The target was a bacterial DUF4279 domain-containing protein.

Target sequence: MAELARAVASLRVVGDDLQPDDVSALLGCAPTNAWAKGDTLTSHGASRTARFGMWSLQAEEAEPGDLDAQVAAILSRLTQDETVWAEVGYRYDLDLFCGWFMKYGNEGTTIGPDTMSALGRRGIPLDIDLYGGDSERVPD

Starting nanobody, numbered sequentially like the target: EVQLVESGGGLVQAGGSLGLSCSASGLSVGTNIMGWYRQAPGKQREFVARIFISGVTTYADTVKGRFTISRDNAKNTVYLQMNSLKPEDTAVYYCSSLTRSGTEYWGQGTLVTVSS

Here is the predicted structure of the unmutated complex.
Amino acid sequence: MAELARAVASLRVVGDDLQPDDVSALLGCAPTNAWAKGDTLTSHGASRTARFGMWSLQAEEAEPGDLDAQVAAILSRLTQDETVWAEVGYRYDLDLFCGWFMKYGNEGTTIGPDTMSALGRRGIPLDIDLYGGDSERVPD
Amino acid sequence: EVQLVESGGGLVQAGGSLGLSCSASGLSVGTNIMGWYRQAPGKQREFVARIFISGVTTYADTVKGRFTISRDNAKNTVYLQMNSLKPEDTAVYYCSSLTRSGTEYWGQGTLVTVSS
Repeated sequence: MAELARAVASLRVVGDDLQPDDVSALLGCAPTNAWAKGDTLTSHGASRTARFGMWSLQAEEAEPGDLDAQVAAILSRLTQDETVWAEVGYRYDLDLFCGWFMKYGNEGTTIGPDTMSALGRRGIPLDIDLYGGDSERVPD
Repeated sequence: EVQLVESGGGLVQAGGSLGLSCSASGLSVGTNIMGWYRQAPGKQREFVARIFISGVTTYADTVKGRFTISRDNAKNTVYLQMNSLKPEDTAVYYCSSLTRSGTEYWGQGTLVTVSS
């Protein structure tokens, strides 16, 4: 089984009443990207009003995929206080978003037990988006 | 019924200090997010300080280093210690609570006046 060709991973915290500075203080780290509900978001010359608050911390992209390294990089920057993680998960929606990009249809990766334990103890679900390369290469 | 009652407001000279209290009944300050807001005449209400259930605190930039929020779970009371007061701190100060269900409760406010 070939290794997963490419992976992205981001911790995401979402909530209607989320204030980015509150989450930064709770977790002990500045985000990669954040906004509050109602903020104006601009992308490619268009703007929209944020419909919910977001705080996210992105790991470096991995080629080949390496979720263990990506999770370790994210969590090493954040509080180890599980009481804080419980409060965050109670107040906000948490996940570890993974974008997994396959080159071909039979690729895999291993998630180590320490990674699974670290996410589980913090109440962080793993949310996986699988992008098959189809039977052909993706144009981009 | 949930009630939040602020006390400790008054007149103080610039550079002085003042401590506010918020006594809660009908909810526990240790299991709800507690906060202080203020409203100056003719202005919108603005965030001052928040204490999370975990004990983590956050502050508005305008008060960082001068104000301290704390709580005493045994007395079911939240405090705001205000030091190095400035005339622009003059406002009605409100205690707030955000419950697990997302319900917000507010006190009636206590007036703080800082004279030059």

All structures and binding changes described here were predicted by computation, and none was observed experimentally.

## Variant 1

R50K + I53H + R100E altered the starting design, the first template. In CDR2, R50 formed a salt bridge with target D22, and I53's backbone hydrogen-bonded to target E87. In CDR3, R100 lay against target Y90 and made a backbone hydrogen bond to it.

Think of this set as a large downgrade to predicted binding. No reliable pose emerged. Reversing the charge at position 100 may have been costly against this acidic target, but the edits were not tested separately.

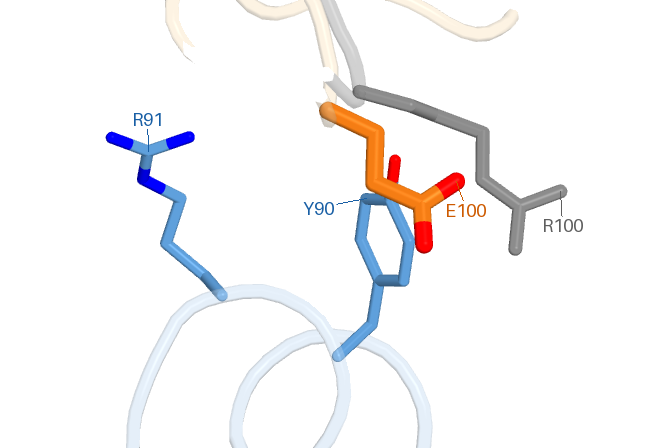
R100E laid onto the template's pose near target Y90 and R91, with the old side chain gray, the new one orange and target residues blue. Dashes in these pictures mark polar contacts in a single prediction; the text follows the consensus of the predictions, so the two can differ.

## Variant 2

I33W + R100K changed CDR1's I33, which rested against target R91, and CDR3's R100, the partner of target Y90.

After these edits, the binder was predicted to hold on much more tightly, and the variant became the template. In a shifted pose, W33 touched target L26, R91 and Y92 and hydrogen-bonded to E87. K100 stayed against Y90 without the backbone bond, while binder R50 fitted closer to D22. Tryptophan's broad ring and NH donor plausibly suited this partly greasy, partly polar patch, though the credit belonged to the pair.

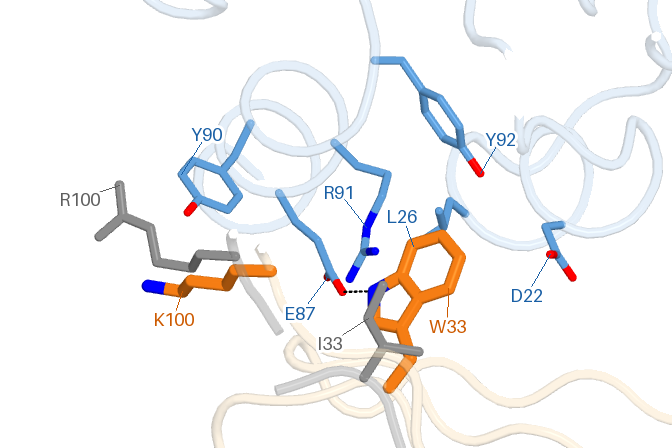
I33W + R100K beside target D22, L26, E87, Y90, R91 and Y92.

## Variant 3

W33Y + S54Q replaced the new tryptophan and CDR2's S54, both hydrogen-bond partners of target E87.

Predicted binding held roughly steady, and the template was kept. The pose, however, was different: Y33 met target V14 and F52, while Q54 touched D93 and P125 and hydrogen-bonded to D93 and the backbones of L94 and G123. A similar outcome at another site did not show that these residues were interchangeable at the original one.

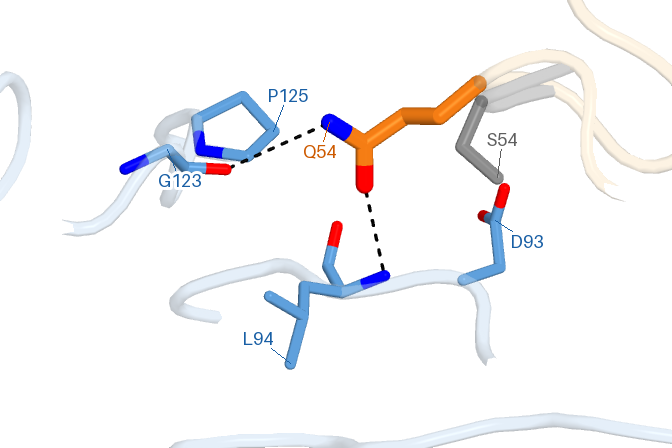
S54Q near target D93, L94, G123 and P125, with the old binder laid onto the new pose.

## Variant 4

R50Y + V56I + T58S all fell in CDR2. R50 paired with target D22, V56 touched A25 and L26, and T58 touched A25.

The model's output was severely impaired binding. The nanobody docked differently, with Y50 against target R51 and F52, I56 against R91, and S58 hydrogen-bonded to D16. Tyrosine could not supply the salt bridge to D22, which may have helped unseat the original pose.

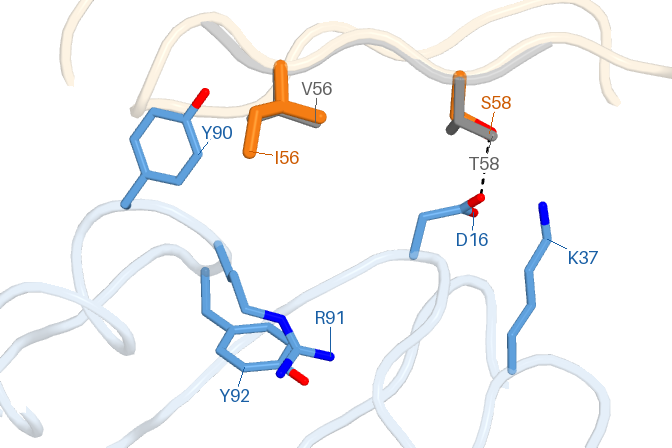
V56I + T58S near target D16, K37, Y90, R91 and Y92, with the old binder laid onto the new pose.

## Variant 5

F52E + L98V + T99A spanned CDR2 and CDR3. Binder F52 covered target D22 and L26, L98 leaned on target R91, and T99's backbone hydrogen-bonded to R91.

The model said these edits greatly weakened the interface, and it could not place the binder with confidence. A likely contributor was F52E, which removed a ring from L26 and brought a negative charge toward D22.

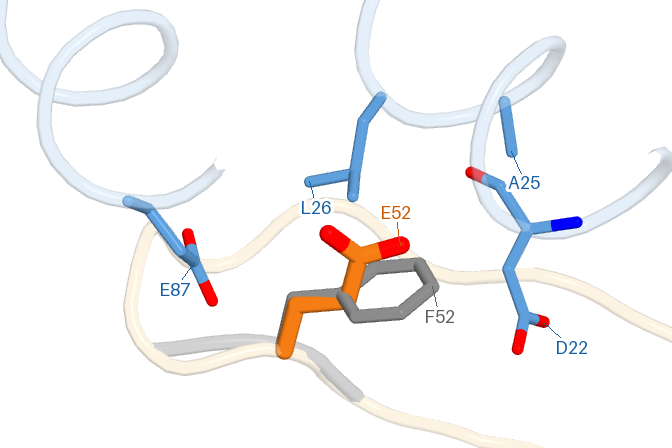
F52E laid onto the template's pose near target D22, A25, L26 and E87.

## Variant 6

L98Y + K100M changed the CDR3 residues resting against target R91 and Y90, respectively.

Think of the pair as a major downgrade to computed binding. The complex had no dependable geometry. Tyrosine may have been too bulky at 98, or the positive charge that methionine removed at 100 may have mattered.

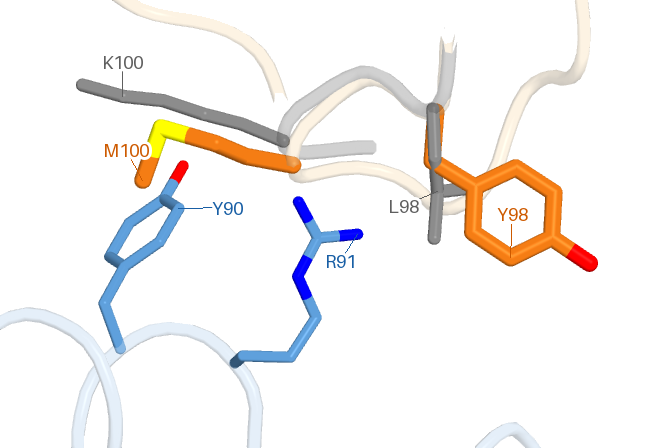
L98Y + K100M laid onto the template's pose near target Y90 and R91.

## Variant 7

R50L + S54N + L98F replaced R50's salt bridge to target D22, S54's hydroxyl bond to E87 and L98's contact with R91.

After these edits, the binder was expected to hold on far more loosely than the template. No convincing pose was found. Leucine offered D22 no countercharge, and the larger residues at 54 and 98 may have added crowding.

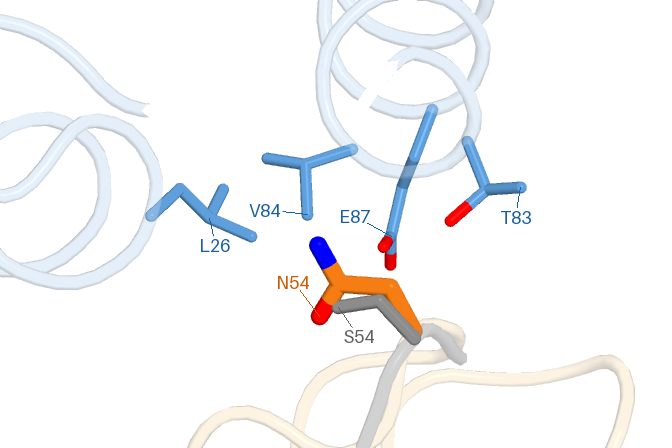
S54N laid onto the template's pose near target L26, T83, V84 and E87.

## Variant 8

In W33S + S54M + T99Q, the outgoing W33 touched target L26, R91 and Y92, both W33 and S54 hydrogen-bonded to E87, and T99's backbone bonded to R91.

Modelled binding deteriorated sharply. The pose shifted, S33 only grazed R91, and Q99 only brushed D17 and R91. M54 lay along target A86, E87 and Y90, keeping the backbone bond to E87. Binder F52, I53 and G55 found new contacts, but V56 left A25 and L98 left R91. These gains apparently could not make up for losses that included the tryptophan ring and the hydroxyl at 54.

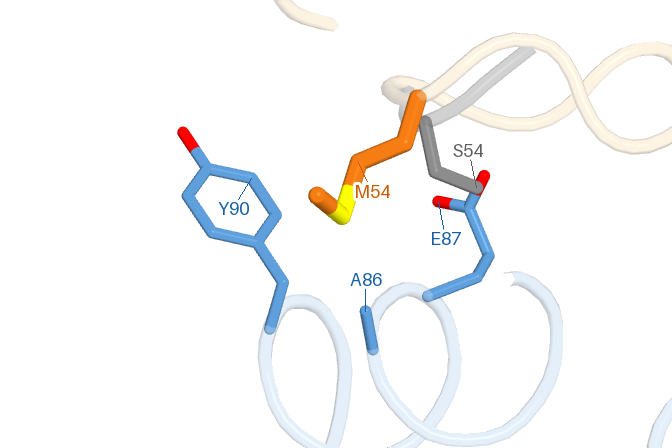
S54M near target A86, E87 and Y90, with the old binder laid onto the new pose.

## Variant 9

F52Y + I53T + S54N changed adjacent CDR2 residues. F52 covered target D22 and L26, while I53 and S54 held E87.

The model's output was heavily impaired binding, with no trustworthy pose. Modest edits may have added up in a closely fitted loop, but the contacts did not reveal which one mattered.

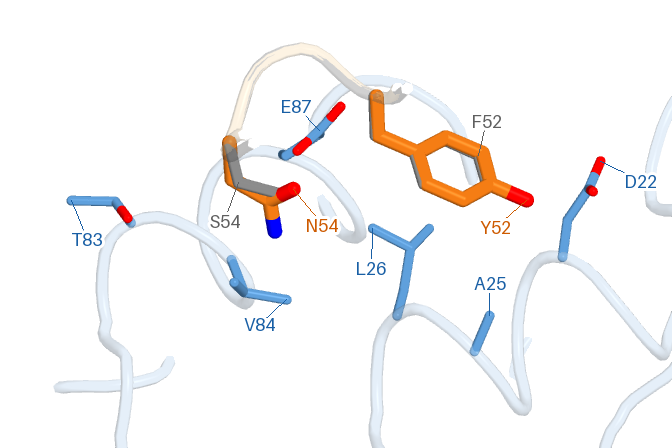
F52Y + S54N laid onto the template's pose near target D22, A25, L26, T83, V84 and E87.

## Variant 10

S28T + L98R + S101G involved L98, which leaned on target R91, and serines in CDR1 and CDR3 that had no steady contacts.

The model said this set strengthened the interface, and it became the template. R98 formed a salt bridge with target D22 and a backbone hydrogen bond to R91, although its charge sat near R91's own. G101 grazed D17, and T28 made no steady contact. Elsewhere, binder W33 reached D22, S54 reached V84 and K100 bonded to Y90's backbone, while V56 lost A25. The added salt bridge probably outweighed the repulsion, though its effect was not isolated.

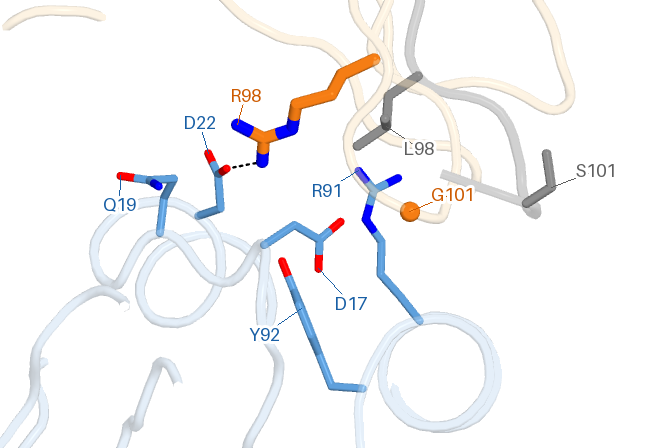
L98R + S101G beside target D17, Q19, D22, R91 and Y92.

## Variant 11

R98Y + K100L replaced R98, which engaged target D22 and R91, and K100, which held Y90.

Think of these edits as a steep downgrade to expected binding. The model settled on no credible pose. Both CDR3 positive charges were gone, and with them the option of a salt bridge from 98 to D22. Leucine had been tolerated at 98, so ring bulk or the change at 100 may also have contributed.

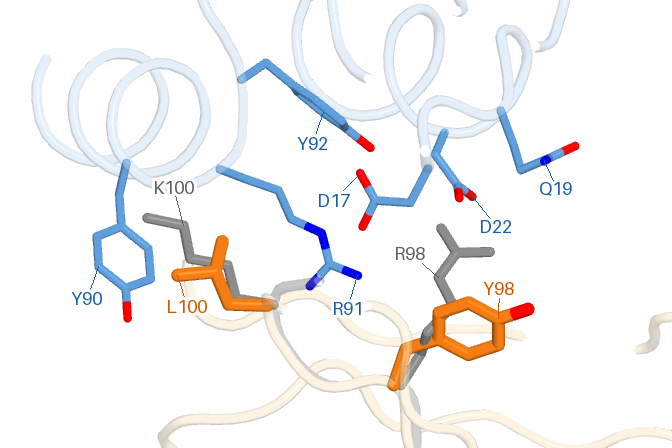
R98Y + K100L laid onto the template's pose near target D17, Q19, D22, Y90, R91 and Y92.

## Variant 12

R98N + K100I + G101N changed the same partners of target D22, R91 and Y90, along with the glycine that grazed D17.

After these edits, the predicted hold on the target was far looser, and the binder's placement was uncertain. The loop had again lost its positive charges, this time with no ring added. Giving up glycine may also have restricted how it could bend.

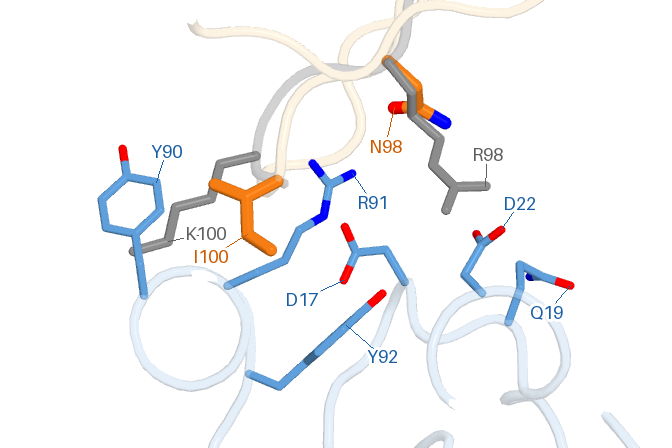
R98N + K100I laid onto the template's pose near target D17, Q19, D22, Y90, R91 and Y92.

## Variant 13

R50K + I53T + T99A revisited R50, salt-bridged to target D22, I53, which touched and backbone-bonded to E87, and T99, backbone-bonded to R91.

Predicted binding improved, and this variant became the template. K50 kept the salt bridge, A99 kept the backbone bond, and T53 added a side-chain hydrogen bond to E87. Binder R98 now touched target Q19, bonded to D17's backbone and no longer sat close to R91's charge. The new hydroxyl and the repositioned arginine plausibly helped. Each edit had appeared in an earlier variant that fared badly, so a group's outcome was a poor guide to its individual members.

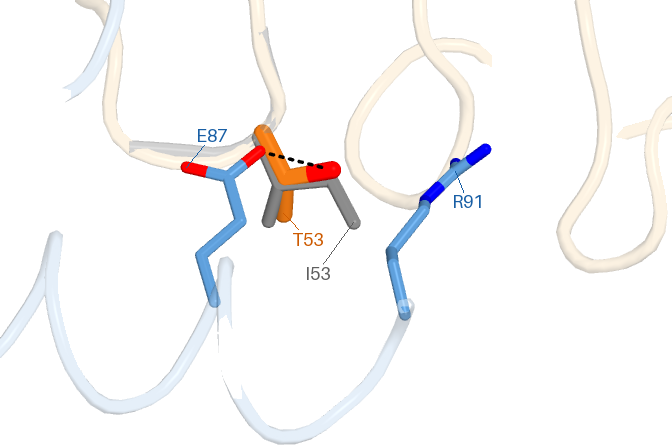
I53T beside target E87 and R91.

## Variant 14

N32Y + K50Y changed CDR1's N32, which only skimmed target R91, and K50, a salt-bridge partner of D22.

The model's output was badly impaired binding, without a well-defined pose. Every variant lacking a positive charge at 50 had fared poorly, suggesting that D22 needed this partner, although N32Y could have shared the blame.

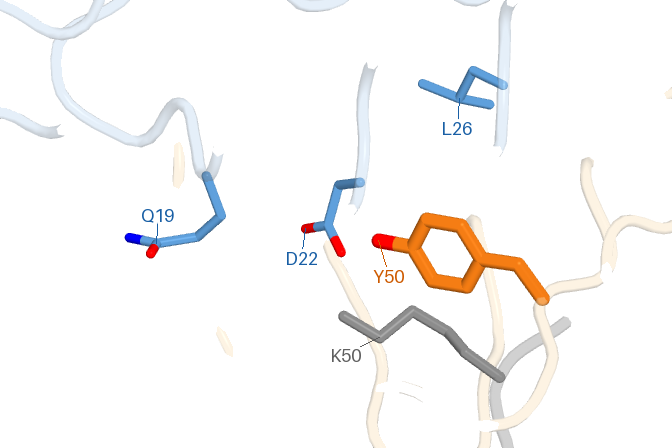
K50Y laid onto the template's pose near target Q19, D22 and L26.

## Variant 15

F52Y + S54P replaced F52, which covered target D22, A25 and L26, and S54, which touched V84 and bonded to E87 through backbone and side chain.

The model said the pair severely weakened the interface, and no reliable pose emerged. Proline has neither a backbone NH nor a hydroxyl to offer E87, a likely cost. Tyrosine's extra hydroxyl at 52 may also have fitted poorly.

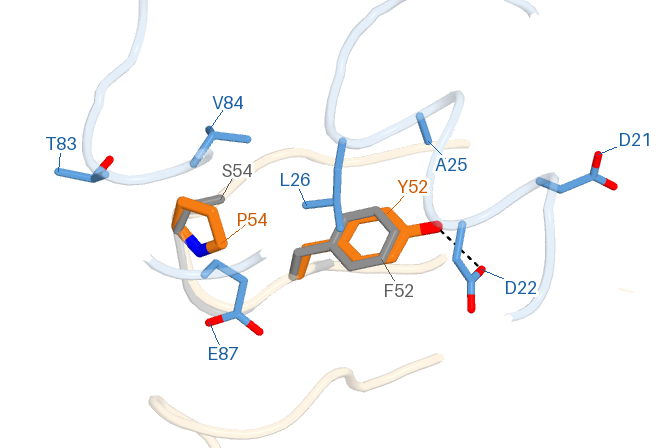
F52Y + S54P laid onto the template's pose near target D21, D22, A25, L26, T83, V84 and E87.

## Variant 16

In T31W + W33Y + T53V, CDR1's T31 had only a glancing contact with target R91. W33 touched D22, L26, R91 and Y92, and both W33 and T53 hydrogen-bonded to E87.

Think of this set as a downgrade to predicted binding, so the template stayed. W31 found no steady contact. Y33 touched D22 and R91 and hydrogen-bonded to Y92, but lost L26 and E87. V53 kept the backbone bond to E87 but lacked threonine's hydroxyl. Binder R98 again approached R91's charge, and G102 lost its backbone bond to D17. The thinner bonding around E87 was a plausible cause.

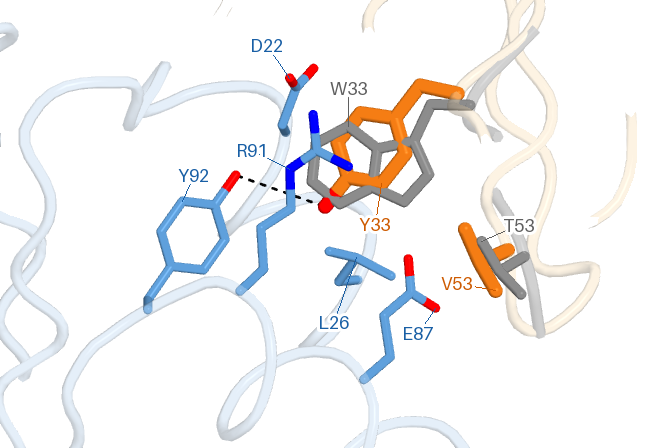
W33Y + T53V beside target D22, L26, E87, R91 and Y92.

## The final design

The best design was variant 13, carrying S28T + I33W + R50K + I53T + L98R + T99A + R100K + S101G. It was predicted to bind far better than the start, with a confidently modelled interface.

Final sequence: EVQLVESGGGLVQAGGSLGLSCSASGLTVGTNWMGWYRQAPGKQREFVAKIFTSGVTTYADTVKGRFTISRDNAKNTVYLQMNSLKPEDTAVYYCSSRAKGGTEYWGQGTLVTVSS

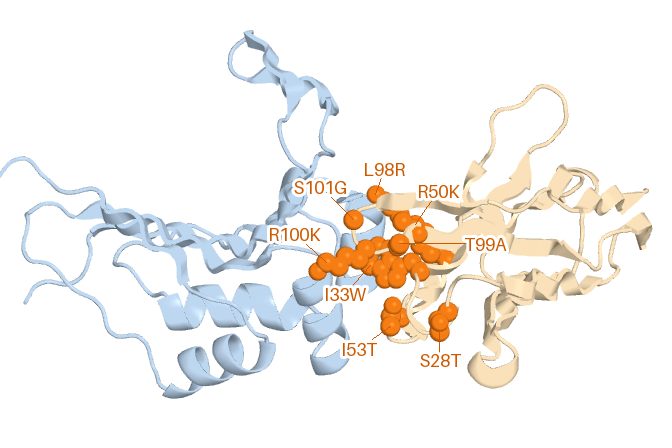
The whole final complex, with the target pale blue, the binder pale orange and side chains that differ from the start as orange spheres.

## What the target wanted

The predictions favored positive side chains at binder positions 50 and 98, both pairing with target D22. Lysine or arginine served at 50, and arginine at 98 also reached D17 and Q19. Around target E87, they favored the small hydroxyl residues T53 and S54, which bonded through both side chain and backbone.

Binder W33 supplied a broad ring across target D22, L26, R91 and Y92, plus a hydrogen bond to E87. Binder F52, V56 and T58 covered the helical patch at target A25 and L26. In CDR3, a long, positive residue at 100 suited target Y90, while small A99, G101 and G102 bonded through their backbones to R91 and D17.

With the caveat that edits always came in groups, the predictions argued against removing the charge at 50 or 100, placing acid near target D22 or aromatic rings at 98, shrinking W33, and replacing binder F52 or S54 at this site.